# Substitutions in a helical minibinder against FlgB

The target was the bacterial flagellar basal body rod protein FlgB: MSDPVTLSLQSALDLRYKRHELLANNLANADTPGFQPSDLEFEGALQQELAQGNGPLARTSAQHLPAGGVESVLENTVQRSDVTDSLDGNGVDTDKELARVSENSLQFKATLELLRRRYGAMKQTLTDMSRT

The starting design was a 76-residue minibinder: MDERKIRLEVIEDILEKLVKRIDIELEKFVKKIPESEEKDNNPTGDSEILRTFIKELSKIMKEFFKIFEELLEEAS

The two are predicted to dock like this:
């Protein structure tokens, strides 16, 4: 059974992935007239998931909930406009979106490394217990 | 051998490989950005570089999510 820290890390990874999908969609629509970019308020979404018990462990009950806390993502998704006076009404600034993708990816990687170290520590505990 | 220890080794190995793949994609992207700027005003290559970068990151994140959902089900 996973501990609360491991569950928090898994939820953070899930939300970083969902944010990545939003940012990727913004970039795919950088030339779409009238398009307004969306972003995920990460801290709020994470706190909501952890407070509601919508983490990965909660989804293994007899009731299957939507993966990744769909309500948490929807409630914490905001529209963001980096360009307000474009002729086509498009609000995407490609350079800013790309910086956000890069930052989000670095955070995903950092969280993966923390999770890997957590599982390494669990493995070491099992190794210590198996010694005579 | 303890099956729980073997499972943790597999998980640790998978996570390490995913971290390395992200590093590779970030390095490729950073390397191509300076090259593009140095060659001045060649914007065509930048669009493809960006698209490839985002696509590869998506693959890595999807792979983690898919594998880890299976591992979480076993832990329940």

The site on FlgB was largely helical, spanning Q10 to L27 and T94 to T127. Nonpolar target residues such as L98, F108, L112 and L115 lay alongside Y17, H20, Y119 and the basic K109, R116 and K123. The binder's first helix followed the later stretch, while its second bridged both. All structures and binding outcomes described here were computed, not measured.

Each variant was made from the baseline, the best design up to that point. Substitutions always refer to the binder.

## D2L/I54Y/M61F/K62R

In helix 2, I54 touched target H20, A24 and L27, M61 met Y17, H20 and F108, and K62 met Y17. D2 had no stable partner. The variant scored far below the baseline. The new residues kept those partners, but binder V19 lost target E113 and F53 lost L98, suggesting that the larger rings disturbed the fit.

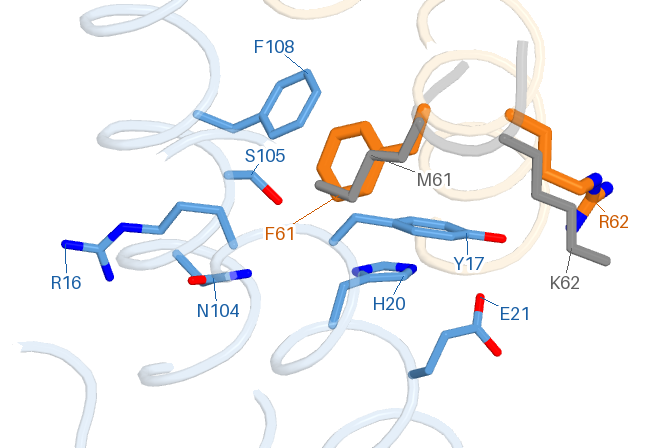
M61F/K62R near target Y17, H20 and F108, with old side chains gray, new ones orange and target residues blue. These views use one predicted model apiece and draw its polar contacts as dashes; the text follows the consensus of the predictions, so the two can differ.

## L50F/M61Q/F65H/A75M

Along helix 2, L50 touched target L98, M61 sat among Y17, H20 and F108, F65 met D14, and A75 grazed M1. Predicted affinity decreased. F50 and Q61 kept their partners, while H65 scarcely reached D14. Greater polarity at 61 and 65 may have weakened the packing.

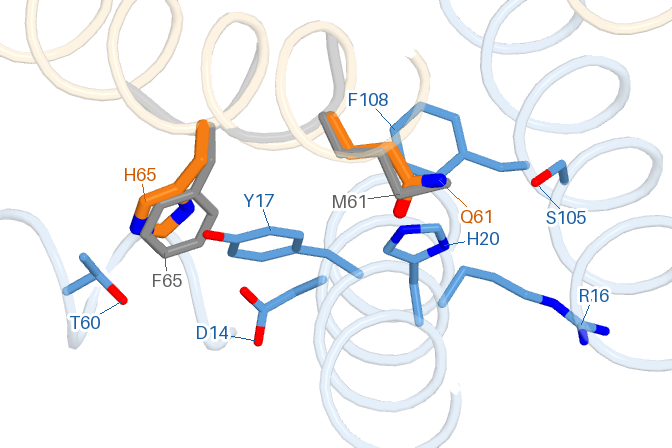
M61Q/F65H with target D14, Y17, H20 and F108.

## L8I/I11L/V19L/E69D

In helix 1, L8 lay against target Y119, M122, K123 and L126, I11 against Y119, and V19 against K109, L112 and E113. E69 was outside the interface. The modelled interface deteriorated. I8 lost M122 and L126, and contacts shifted elsewhere, so these conservative changes perhaps added up to a poorer shape.

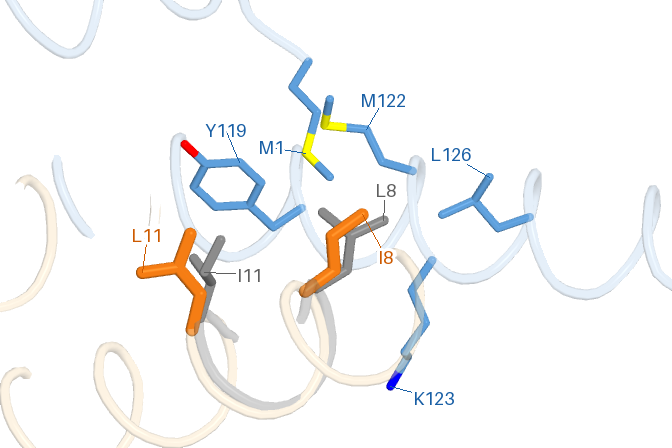
L8I/I11L with target Y119, M122, K123 and L126.

## E48R/E69A

Neither of these helix 2 glutamates had a steady target partner. Predicted affinity was essentially unchanged. Their replacements also stayed clear of FlgB, which probably explains the tolerance of altered charge.

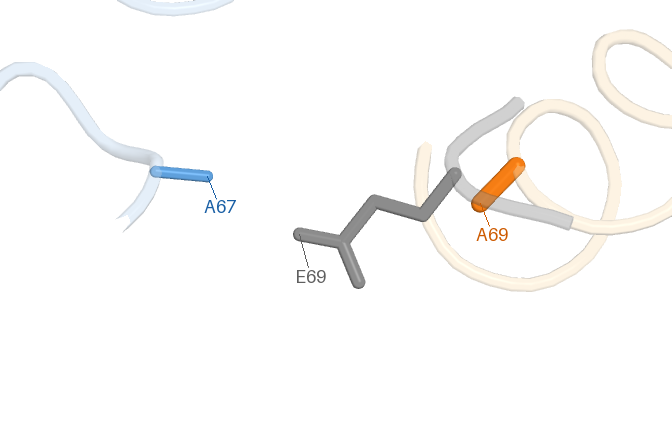
E69A with target A67.

## D2Y/I22Q/F29W/F68L

Binder I22 rested on target F108 and K109, F29 on L98, and F68 on Q10, L115 and Y119, while D2 was free. The variant was predicted to bind far more weakly. It could not be placed reliably, so the cause was uncertain, though disruption of hydrophobic packing on both helices was plausible.

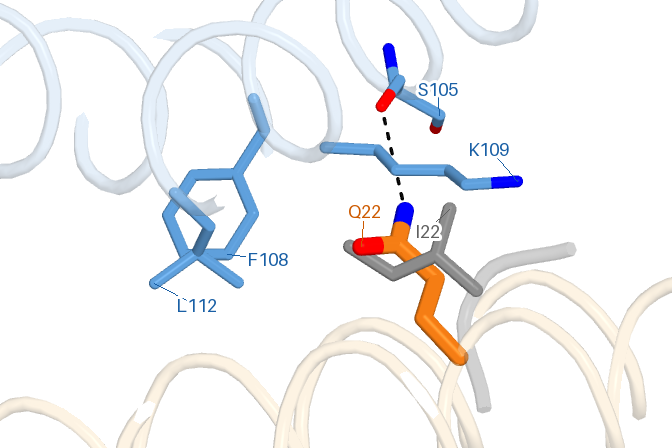
I22Q with target F108, K109 and L112.

## E12Y/L18M/F29V/L72F

Binder E12 formed salt bridges with target R116 and K123, L18 grazed L112, F29 met L98, and L72 met Q10. This combination scored below the baseline. Y12 lay against R116 and G120 without the salt bridges, and V29 and F72 made only marginal contact. Any of these losses could have contributed.

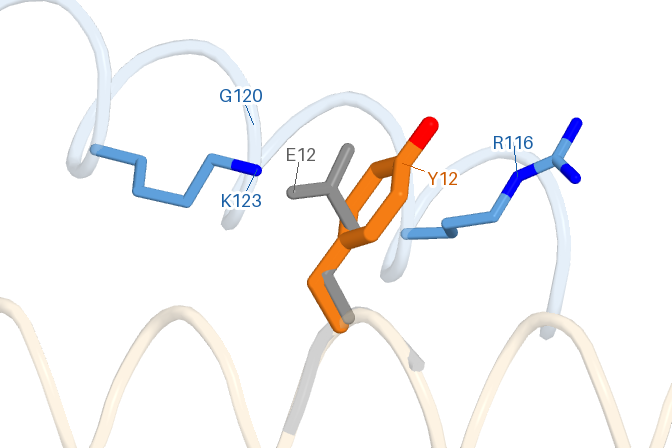
E12Y with target R116, G120 and K123.

## E9P/E16Q/S58Y/F68L

Binder E9 touched target K123, E16 touched R116, S58 hydrogen-bonded to H20, and F68 spanned Q10, L115 and Y119. Predicted affinity decreased sharply. Y58 traded the hydrogen bond for packing against Y17 and H20, and L68 retained only Q10. Proline, lacking a backbone NH, may also have distorted helix 1.

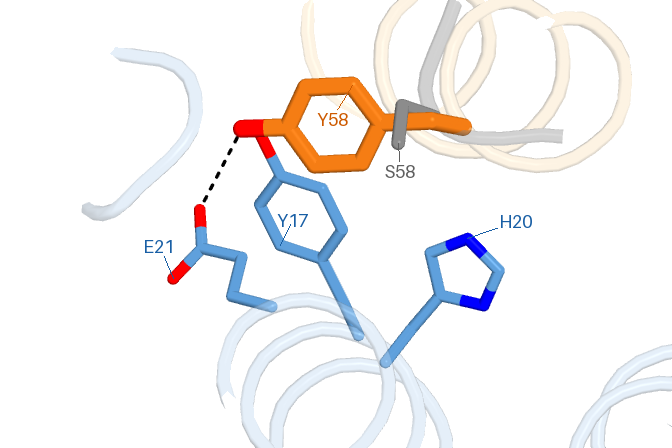
S58Y with target Y17, H20 and E21.

## D23W/K62R

In helix 1, D23 formed a salt bridge with target K109; in helix 2, K62 leaned on target Y17. The variant was predicted to bind more weakly. Both partners stayed in contact, but tryptophan could not pair with the lysine's charge. That was the likeliest cost, although R62 was not tested alone.

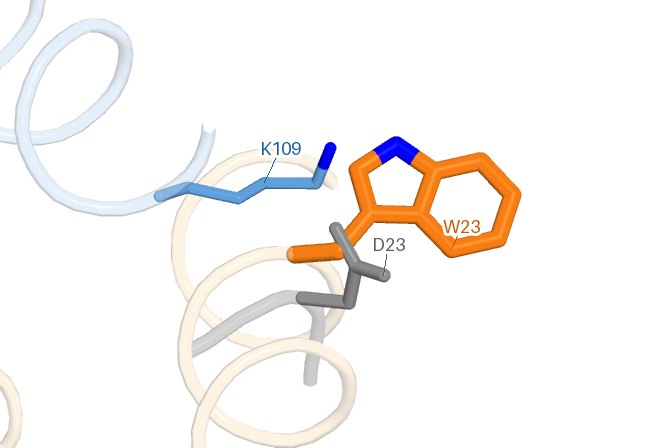
D23W with target K109.

## L8G/V19T/S58L/L72H

Binder L8 covered the patch around target M122, V19 met K109, L112 and E113, S58 bonded to H20, and L72 touched Q10. The modelled interface deteriorated severely, and no trustworthy arrangement emerged. Glycine removes a side chain and destabilizes helices, which offers one possible explanation.

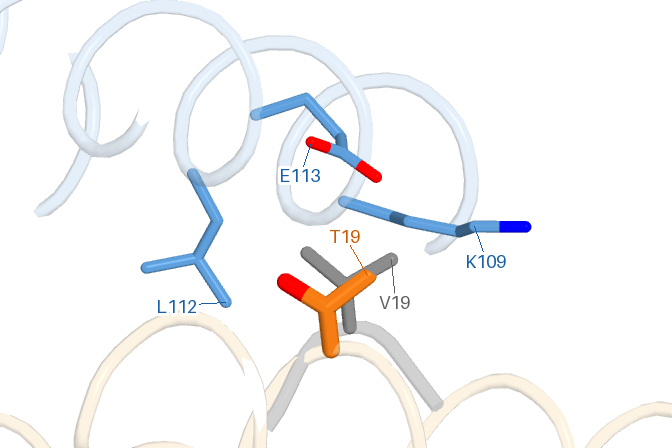
V19T with target K109, L112 and E113.

## R4D/V19A/E69T/L72A

Binder R4 touched target L126, V19 met K109, L112 and E113, and L72 met Q10; E69 had no partner. The variant scored about level with the baseline. D4 only brushed L126, A19 kept just E113, and A72 lost contact. Either that packing was dispensable or gains elsewhere, including a hydrogen bond from binder S58 to target E21, compensated.

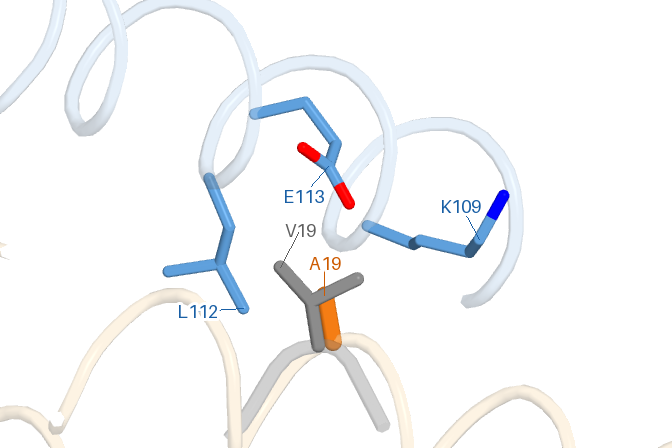
V19A beside target K109, L112 and E113.

## L50Q/E73A

Early in helix 2, L50 touched target L98, whereas E73, near its far end, made no lasting contact. Predicted affinity increased, and this variant became the baseline. Q50 still met L98, and binder L26 gained target S102, but other contacts disappeared. The contacts did not clearly explain the gain.

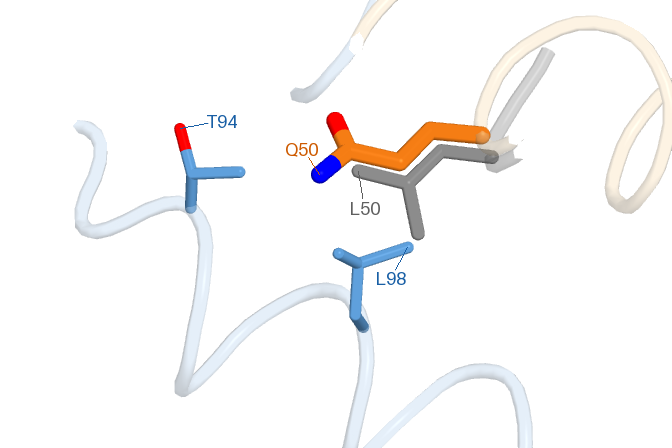
L50Q with target T94 and L98.

## L15I/L18F/S58D/A75L

Binder L15 lay against target L115, R116 and Y119, L18 grazed L112, S58 hydrogen-bonded to H20, and A75 had no steady partner. The modelled interface improved, and all four substitutions were carried forward. I15 added target L112 and L75 reached M1, while F18 remained peripheral. Broader hydrophobic packing may have outweighed placing D58 near the like-charged target E21 and losing binder E12's salt bridge to R116, but no substitution was isolated.

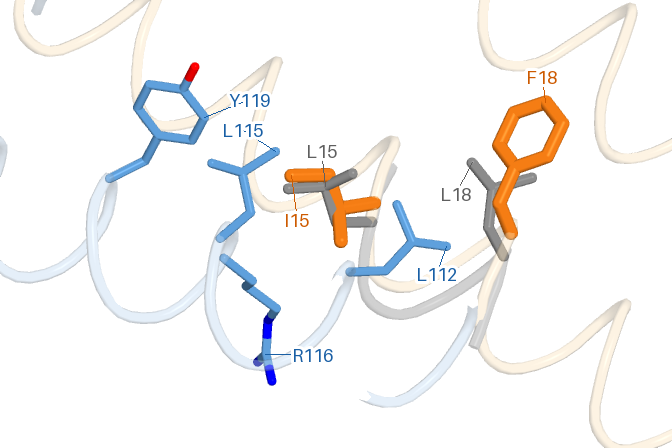
L15I/L18F with target L112, L115, R116 and Y119.

## E12M/V19A

Binder E12 now touched target R116, Y119 and G120 and paired with K123, while V19 still met K109, L112 and E113. Predicted affinity held steady, and the baseline was kept. M12 preserved the packing, though A19 made only glancing contact. Binder E9 took over the salt bridge to K123, probably cushioning the change.

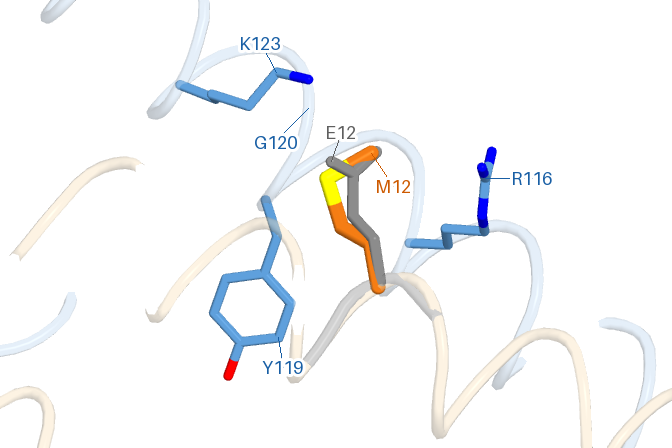
E12M with target R116, Y119, G120 and K123.

## L8I/E12M/V19A/L75A

The same pair was joined by substitutions at L8, which touched target Y119, M122 and K123, and L75, which touched M1. The result was comparable to the baseline, which stayed in place. I8 kept M122 this time, and binder E9 again paired with K123. A75 lost M1, suggesting that this contact was not essential.

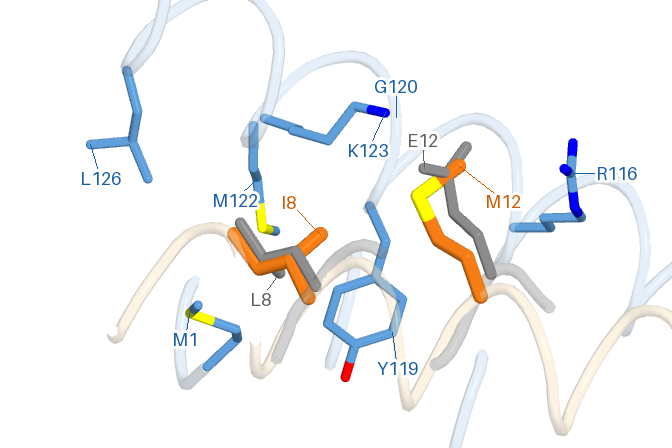
L8I/E12M with target R116, Y119, M122 and K123.

## L8V/I11L/V19E/I22E

On helix 1, L8 and I11 shared target Y119, V19 met K109, L112 and E113, and I22 met F108 and K109. The variant scored far below the baseline. No dependable binding geometry was found. The glutamates may have been costly to bury near F108 and L112, despite the neighbouring lysine.

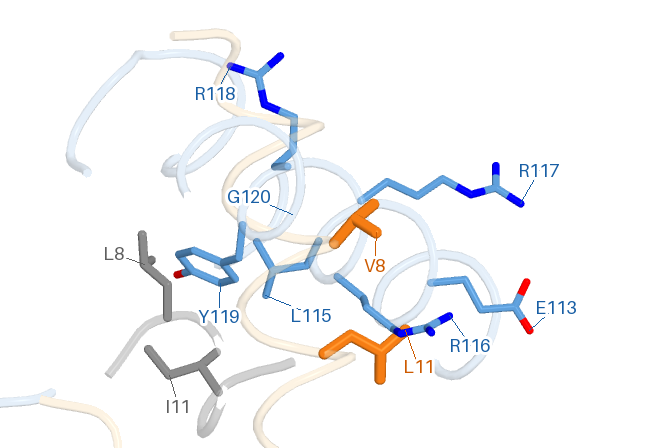
L8V/I11L laid onto the earlier design's pose, with target L115, R116 and Y119.

## E12G/D23F/F65Y/E69D

Binder E12 and D23 paired with target K123 and K109, respectively. F65 now lay among target L13, D14, Y17 and F108, and E69 remained free. Predicted affinity decreased steeply. Y65 gained hydrogen bonds to L13 and D14, but both salt bridges vanished and G12 hardly reached R116. Those losses, perhaps with a less stable helix, probably dominated.

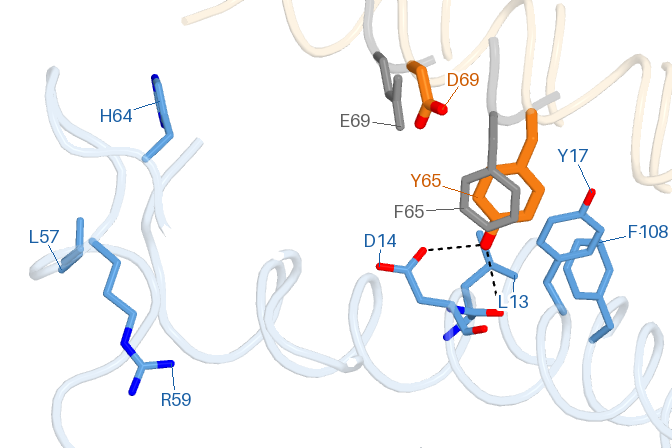
F65Y/E69D with target L13, D14, Y17 and F108.

## K5L/I11F/F29V/F65Y

Binder K5 touched target K123 and hydrogen-bonded to T127, I11 met Y119, F29 met L98, and F65 contacted L13, D14, Y17 and F108. The modelled interface deteriorated greatly. L5 lost the hydrogen bond, F11 kept Y119, and V29 only brushed L98. Y65 bonded to D14 but left its other partners, apparently a poor exchange.

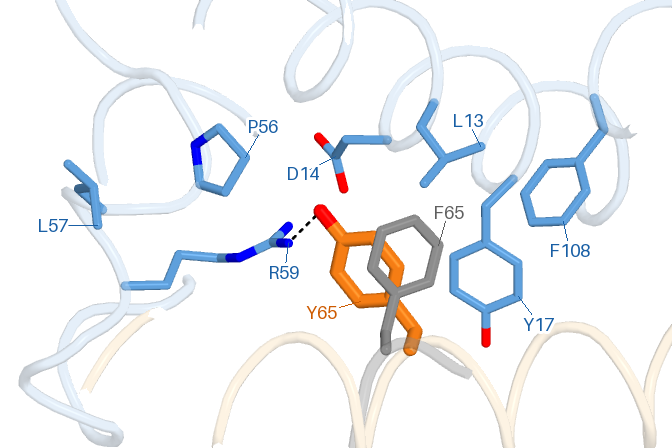
F65Y with target L13, D14, Y17 and F108.

## L15I/L18F/L50Q/S58D/E73A/A75L

The best design carried these six substitutions: MDERKIRLEVIEDIIEKFVKRIDIELEKFVKKIPESEEKDNNPTGDSEIQRTFIKELDKIMKEFFKIFEELLAELS

It was predicted to bind far more tightly than the starting design, and its interface was modelled with confidence.

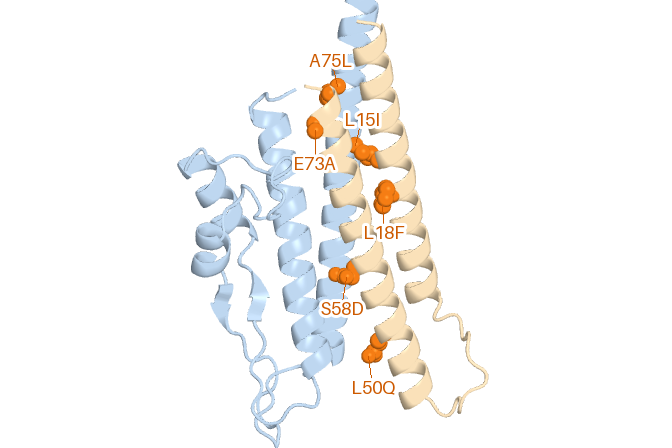
The final complex, with the target pale blue, the binder pale orange and side chains that differ from the start as orange spheres.

Overall, the predictions favored a hydrophobic stripe on binder helix 1, with aliphatic residues at 8, 11, 15 and 22 following the target from F108 to K123, and phenylalanine at 29 reaching L98. Beside it, they favored acidic partners for the target's lysines: aspartate at 23 for K109, and glutamate at 12 or 9 for K123. On helix 2, the preferred design retained I54, M61, F65 and F68 for packing, with polar residues at 50 and 58. Alanine at 19 and changes at 48 and 69 could be tolerated.

Variants fared worse in the predictions when they included glycine or proline in helix 1, polar residues at 22, aromatics at 23, 54 or 61, smaller side chains at 29 or 68, or polar rings at 65. Because substitutions always came in groups, these are patterns to avoid provisionally, rather than established effects of single residues.